# Minibinder substitutions against a family 2 glycosyltransferase

The target was a glycosyltransferase family 2 protein from Acinetobacter baumannii.

Target sequence: MRSLVTVIVPMYNEEKKVALCVDVLKKQTNQNFDVIFINDGSTDNTVKILKECLGLDTYFNYKIITQENQGAAAARENGIQQADTDFVMIFDCDDKISNNYIDEILNICEKK

Starting binder sequence: MRRRRRILIVIHHYYRRRGGRRQYFLSLRRIEEDEDGEIVVEVEVFIVITRDEDGEFELNIYPRPNNGDEAEEALADLIALALEIAALLIRQQ

All structures were modelled, so every effect on binding is a prediction rather than a measurement.

## His12 to Arg, Tyr15 to Glu

Changing binder His12 to Arg and Tyr15 to Glu was computed to be favorable, and this mutant became the parent sequence. On the binder's first strand, His12 had only grazed target Arg76 and Asp92. The longer arginine lay against target Ile90 and, despite their shared charge, Arg76. Position 15 made no lasting contact in either form, making Arg12 the likelier contributor.

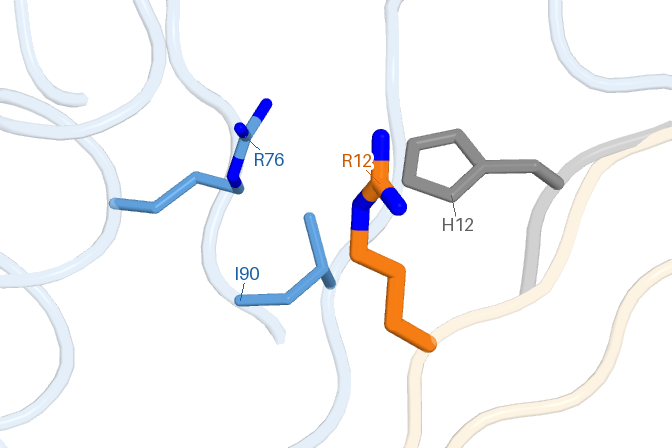
His12 to Arg beside target Arg76 and Ile90, with the old side chain gray, the new one orange and target residues blue. Dashes in these pictures mark polar contacts in a single prediction; some don't hold up in repeat predictions, and the text doesn't count them.

## Arg6 to Ala, Ile7 to Val, Glu84 to Asp

The mutant with Ala6, Val7 and Asp84 was predicted to bind more weakly and was dropped. Alanine could not replace the hydrogen bond from Arg6 to the backbone of target Ala83. Val7 gained backbone pairing with target Asp86 and Val88, while binder Ile9 and Ile11 lost their respective bonds to those residues. Asp84 still touched target Ile108.

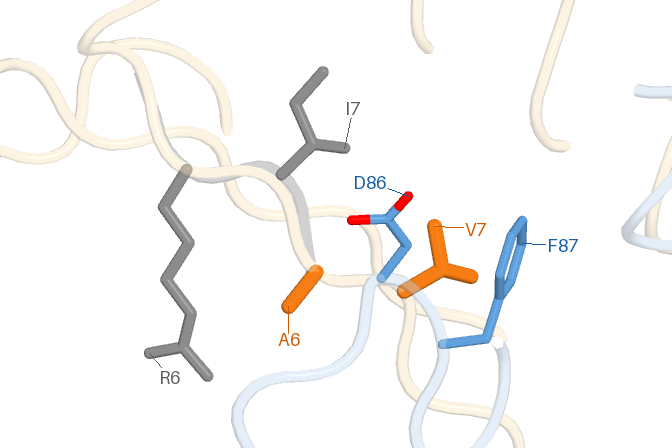
Ile7 to Val and Arg6 to Ala, with target Asp86 and Phe87.

## Ile9 to Thr, Glu84 to Lys

With Thr9 and Lys84, the modelled interaction got stronger, and both entered the parent sequence. Threonine, branched like isoleucine and well suited to a strand, kept the backbone bonds to target Asp86 and Val88 and the contact with Phe87. Lys84, on the binder helix, still met target Ile108, now joined by binder Ile85 and Leu88. Closer helix packing may explain the gain.

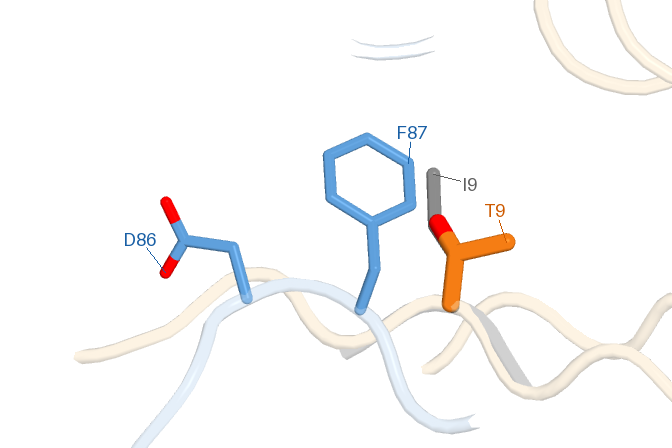
Ile9 to Thr, with target Asp86 and Phe87.

## Arg6 to Lys, Leu81 to Tyr, Leu88 to Gln

The calculation strongly disfavored combining Lys6, Tyr81 and Gln88, so none was kept. Lysine preserved the charge of Arg6 but lost its hydrogen bonds to the target backbone at Ala83 and Thr85. Leu88 had nestled among target Tyr101, Glu104, Ile105 and Ile108, whereas polar glutamine retained only Glu104. Fuller contact of Tyr81 with target Phe87 and Ile108 apparently did not compensate.

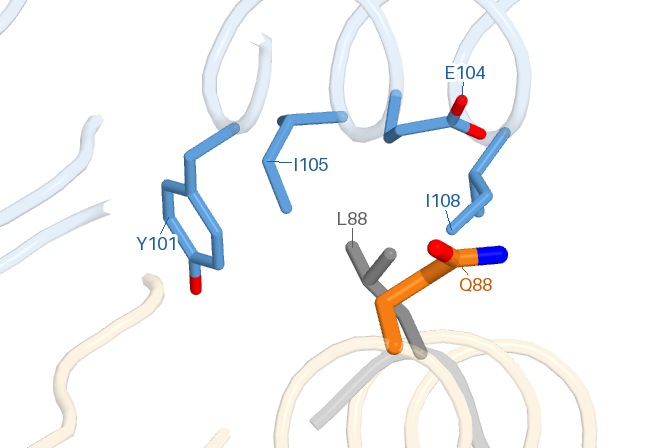
Leu88 to Gln, with target Tyr101, Glu104, Ile105 and Ile108.

## Phe46 to Asn, Lys84 to Glu

Introducing Asn46 and restoring Glu84 left predicted binding about the same, and the parent sequence stood. Position 46, on the third strand, had no stable target contact before or after. Glu84 touched target Ile108 as lysine had, although binder Ile85 and Leu88 lost that contact. This suggested that neither the charge at 84 nor that extra packing was decisive.

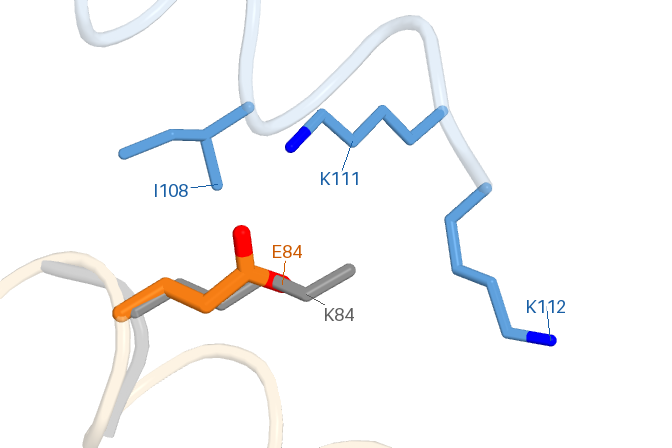
Lys84 to Glu, with target Ile108, Lys111 and Lys112.

## Val10 to Ile, Arg21 to Asp, Leu81 to Phe

Ile10, Asp21 and Phe81 together were computed to be neutral and were not adopted. Isoleucine covered the same hydrophobic target residues as valine: Ile80, Val88 and Ile90. Position 21 stayed out of the interface. Phe81 settled against target Phe87, Ile108 and Cys109, a gain perhaps offset by losses along the helix, including binder Arg91's salt bridge to target Glu104.

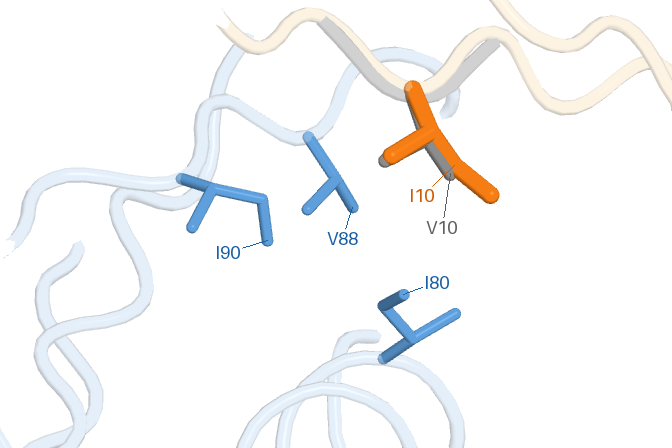
Val10 to Ile, with target Ile80, Val88 and Ile90.

## Leu8 to Val, Glu33 to Gln, Leu81 to Phe

The modelled interaction hardly changed with Val8, Gln33 and Phe81, and the parent sequence was retained. The smaller Val8 still reached target Val88, and position 33 remained unengaged. Phe81 again covered more of the target than leucine had, while binder Ile85 lost contact with target Ile108.

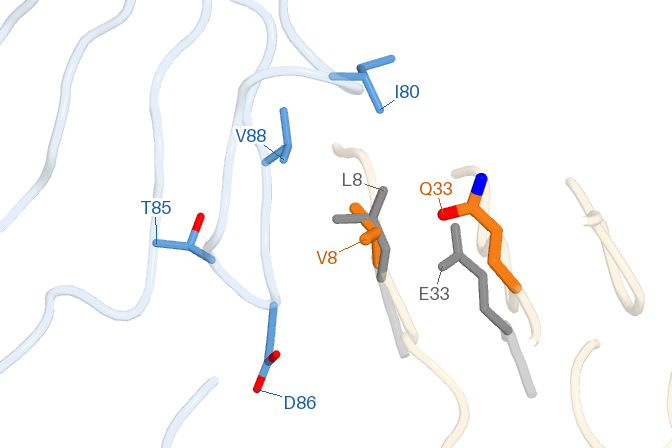
Leu8 to Val and Glu33 to Gln, with target Ile80, Thr85, Asp86 and Val88.

## His13 to Leu, Leu81 to Phe

Pairing Leu13 with Phe81 was computed to be unfavorable, and the mutant was set aside. Leucine still rested against target Tyr101 but could not hydrogen-bond to it as His13 had. Phe81 contacted target Phe87, Ile108, Cys109 and Lys112, and binder Arg30 came near the like-charged Lys112. Since earlier mutants had tolerated Phe81, the missing hydrogen bond was the more plausible cause.

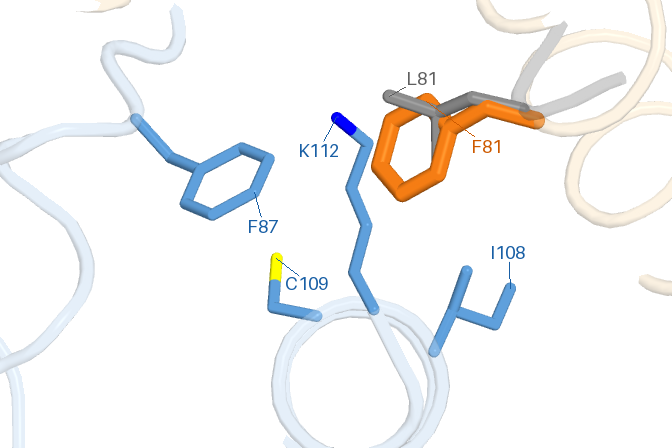
Leu81 to Phe, with target Phe87, Ile108, Cys109 and Lys112.

## Arg6 to Leu, Arg29 to Glu, Leu88 to Gln

The mutant carrying Leu6, Glu29 and Gln88 was heavily disfavored by the calculation and was discarded. It could not be placed reliably on the target, so its contacts were unknown. The substitutions removed Arg6's hydrogen-bonding group, reversed the charge that had paired Arg29 with target Glu77, and made a hydrophobic helix position polar. Any of these could have contributed.

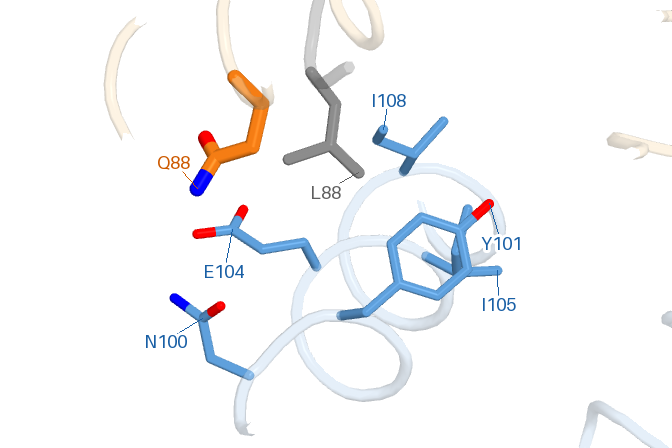
Leu88 to Gln overlaid on the parent pose, with target Asn100, Tyr101, Glu104, Ile105 and Ile108.

## Arg6 to Tyr, Arg12 to Asp

Weaker binding was predicted with Tyr6 and Asp12, and neither was kept. Aspartate lost Arg12's contact with target Ile90 and its salt bridge to Asp92, which an acidic residue would probably repel. The binder also shifted: Tyr6 paired with the backbone of target Asp86 and Val88, while Thr9 lost its hold on target Asp86 and Phe87.

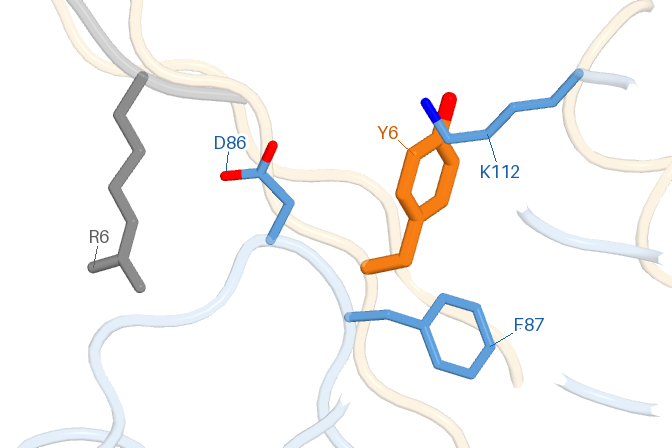
Arg6 to Tyr, with target Asp86, Phe87 and Lys112.

## Arg6 to Gln, Val10 to Pro

With Gln6 and Pro10, the modelled interaction got much weaker, leaving the parent sequence in place. The strand slipped again, with Gln6 pairing to target Asp86 and Val88. Pro10 kept target Ile90 but lost Ile80 and Val88. Proline lacks a backbone NH and fits strands poorly, which may have compounded the loss of Arg6.

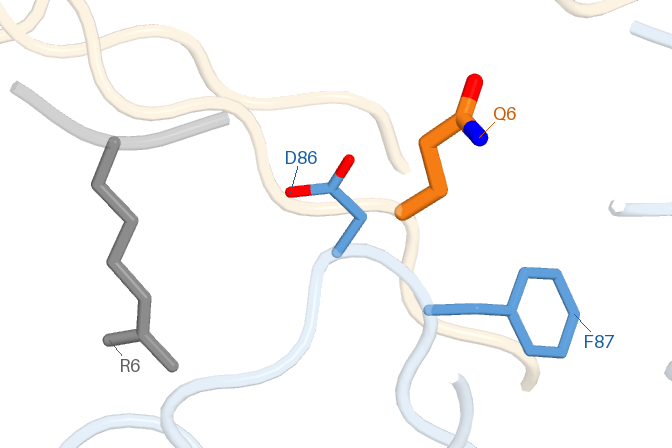
Arg6 to Gln, with target Asp86 and Phe87.

## Leu8 to Val, Glu33 to Gln

The mutant with Val8 and Gln33 was predicted to bind about as well as the parent sequence and was not adopted. Valine only brushed target Thr85, Asp86 and Val88, where leucine had sat against Val88, and Gln33 made no lasting contact. The same pair had also been neutral alongside Phe81, implying that the aromatic ring added little.

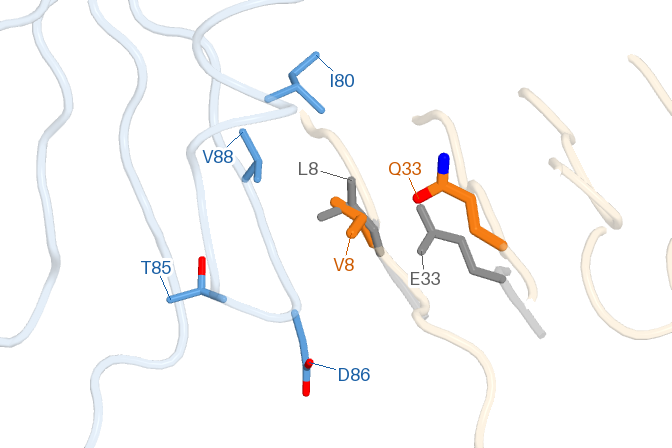
Leu8 to Val and Glu33 to Gln, shown with target Ile80, Thr85, Asp86 and Val88.

## Leu8 to Val, Ile85 to Met

The calculation was indifferent to Val8 combined with Met85, so the parent sequence stayed. Val8 maintained contact with target Val88. Ile85 had spanned target Ile105 and Ile108, while the more flexible methionine met only Ile105, a loss that seemed tolerable.

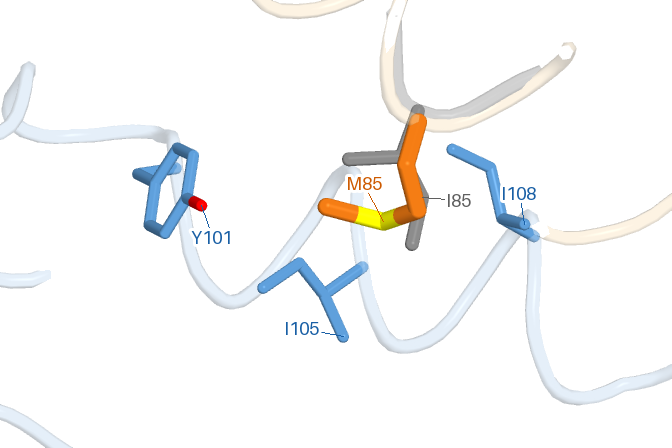
Ile85 to Met, with target Tyr101, Ile105 and Ile108.

## Val10 to Tyr, Lys84 to Val

Tyr10 with Val84 was computed to be highly unfavorable and was rejected. Tyrosine kept target Ile80 and Ile90 but lost Val88, and the salt bridge between binder Arg29 and target Glu77 disappeared. Val84 touched target Ile108 as lysine had. A ring too bulky for the Val10 site was a plausible explanation, though it was not tested alone.

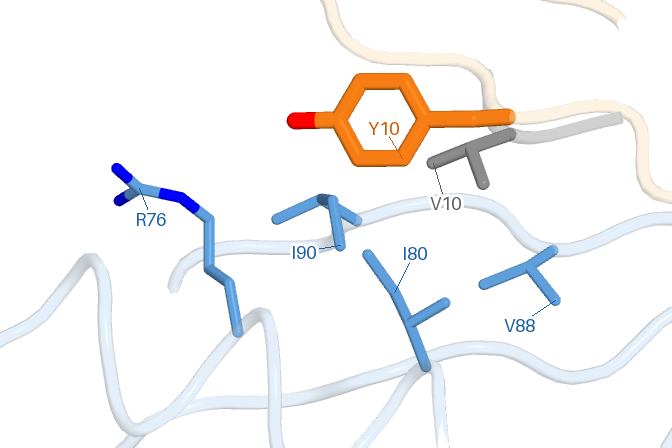
Val10 to Tyr, with target Arg76, Ile80, Val88 and Ile90.

## Leu8 to Val, Arg51 to Lys, Leu89 to Ile

The mutant with Val8, Lys51 and Ile89 was predicted to bind more tightly and became the parent sequence. As before, position 8 met target Val88, position 51 had no stable contact, and position 89 skimmed target Tyr101. Binder Arg6 switched a hydrogen bond from the backbone of target Thr85 to that of Ile80. These small differences did not explain the gain.

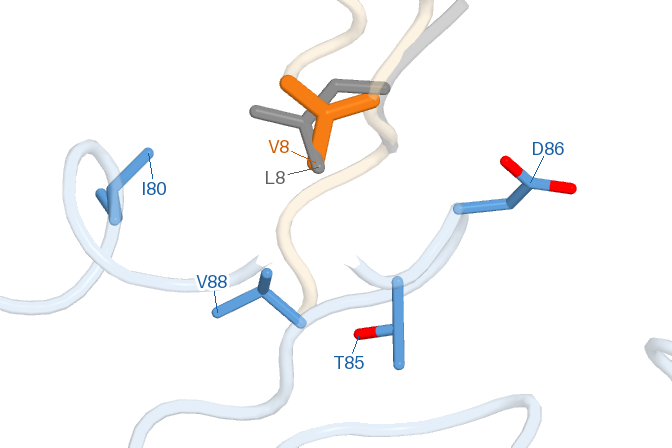
Leu8 to Val, with target Ile80, Thr85, Asp86 and Val88.

## Arg6 to Leu, Arg12 to Asn

Far weaker binding was predicted for Leu6 with Asn12, and both were dropped. In a shifted pose, Leu6 paired with target Asp86 and Val88 and lay against Phe87 and Cys109, displacing binder Thr9. Arg6's bonds to target Ile80 and Ala83 were gone. Asn12 hydrogen-bonded to target Asp95 but gave up Ile90 and the Asp92 salt bridge.

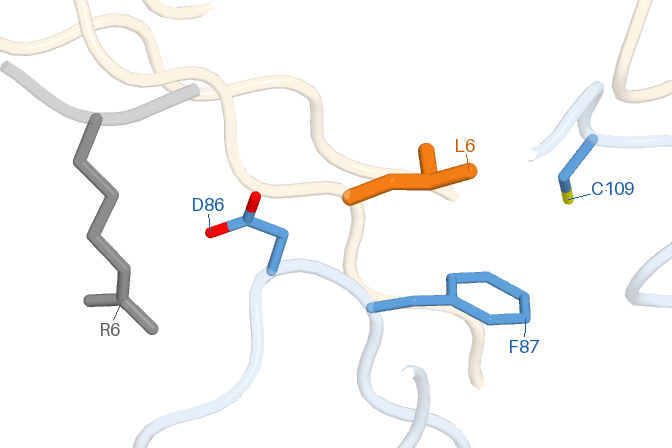
Arg6 to Leu, with target Asp86, Phe87 and Cys109.

## The resulting sequence

The best design combined Leu8 to Val, Ile9 to Thr, His12 to Arg, Tyr15 to Glu, Arg51 to Lys, Glu84 to Lys and Leu89 to Ile. It was predicted to bind far more tightly than the start, with a confidently modelled interface.

Final binder sequence: MRRRRRIVTVIRHYERRRGGRRQYFLSLRRIEEDEDGEIVVEVEVFIVITKDEDGEFELNIYPRPNNGDEAEEALADLIALALKIAALIIRQQ

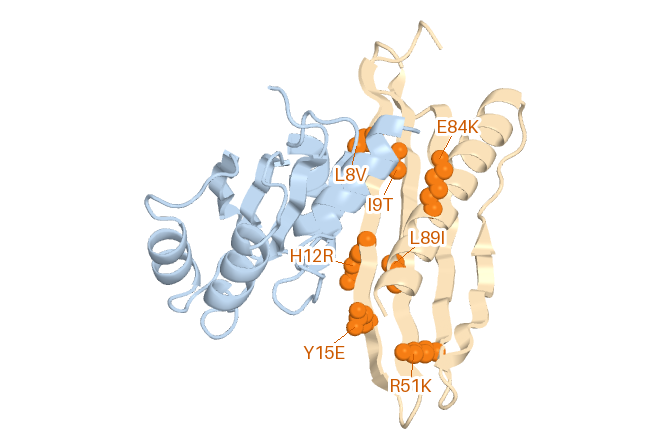
The whole final complex, with the target pale blue, the binder pale orange and side chains that differ from the start as orange spheres.

## What the predictions favored

The predictions favored a binder strand paired through the backbone of positions 9 and 11 with target Asp86, Val88 and Ile90. A branched aliphatic residue at 10, Val or Ile, suited target Ile80, Val88 and Ile90. Polar contacts surrounded this core: Arg6 with the backbone of target Ile80 and Ala83, Arg12 with target Asp92, His13 with target Tyr101, and Arg29 with target Glu77.

On the binder helix, hydrophobic Ile85 and Leu88 covered target Ile105 and Ile108, Arg91 paired with target Glu104, and Gln92 bonded to target Ser98 and Asn100. Positions 8, 81 and 85 tolerated some hydrophobic exchanges, and 84 accepted either charge.

Every mutant lacking Arg6 was disfavored, often with a slipped strand. The predictions also argued against Pro or Tyr at 10, Asp or Asn at 12, Leu at 13 and Gln at 88. Each came with other substitutions, so these individual preferences remain inferences.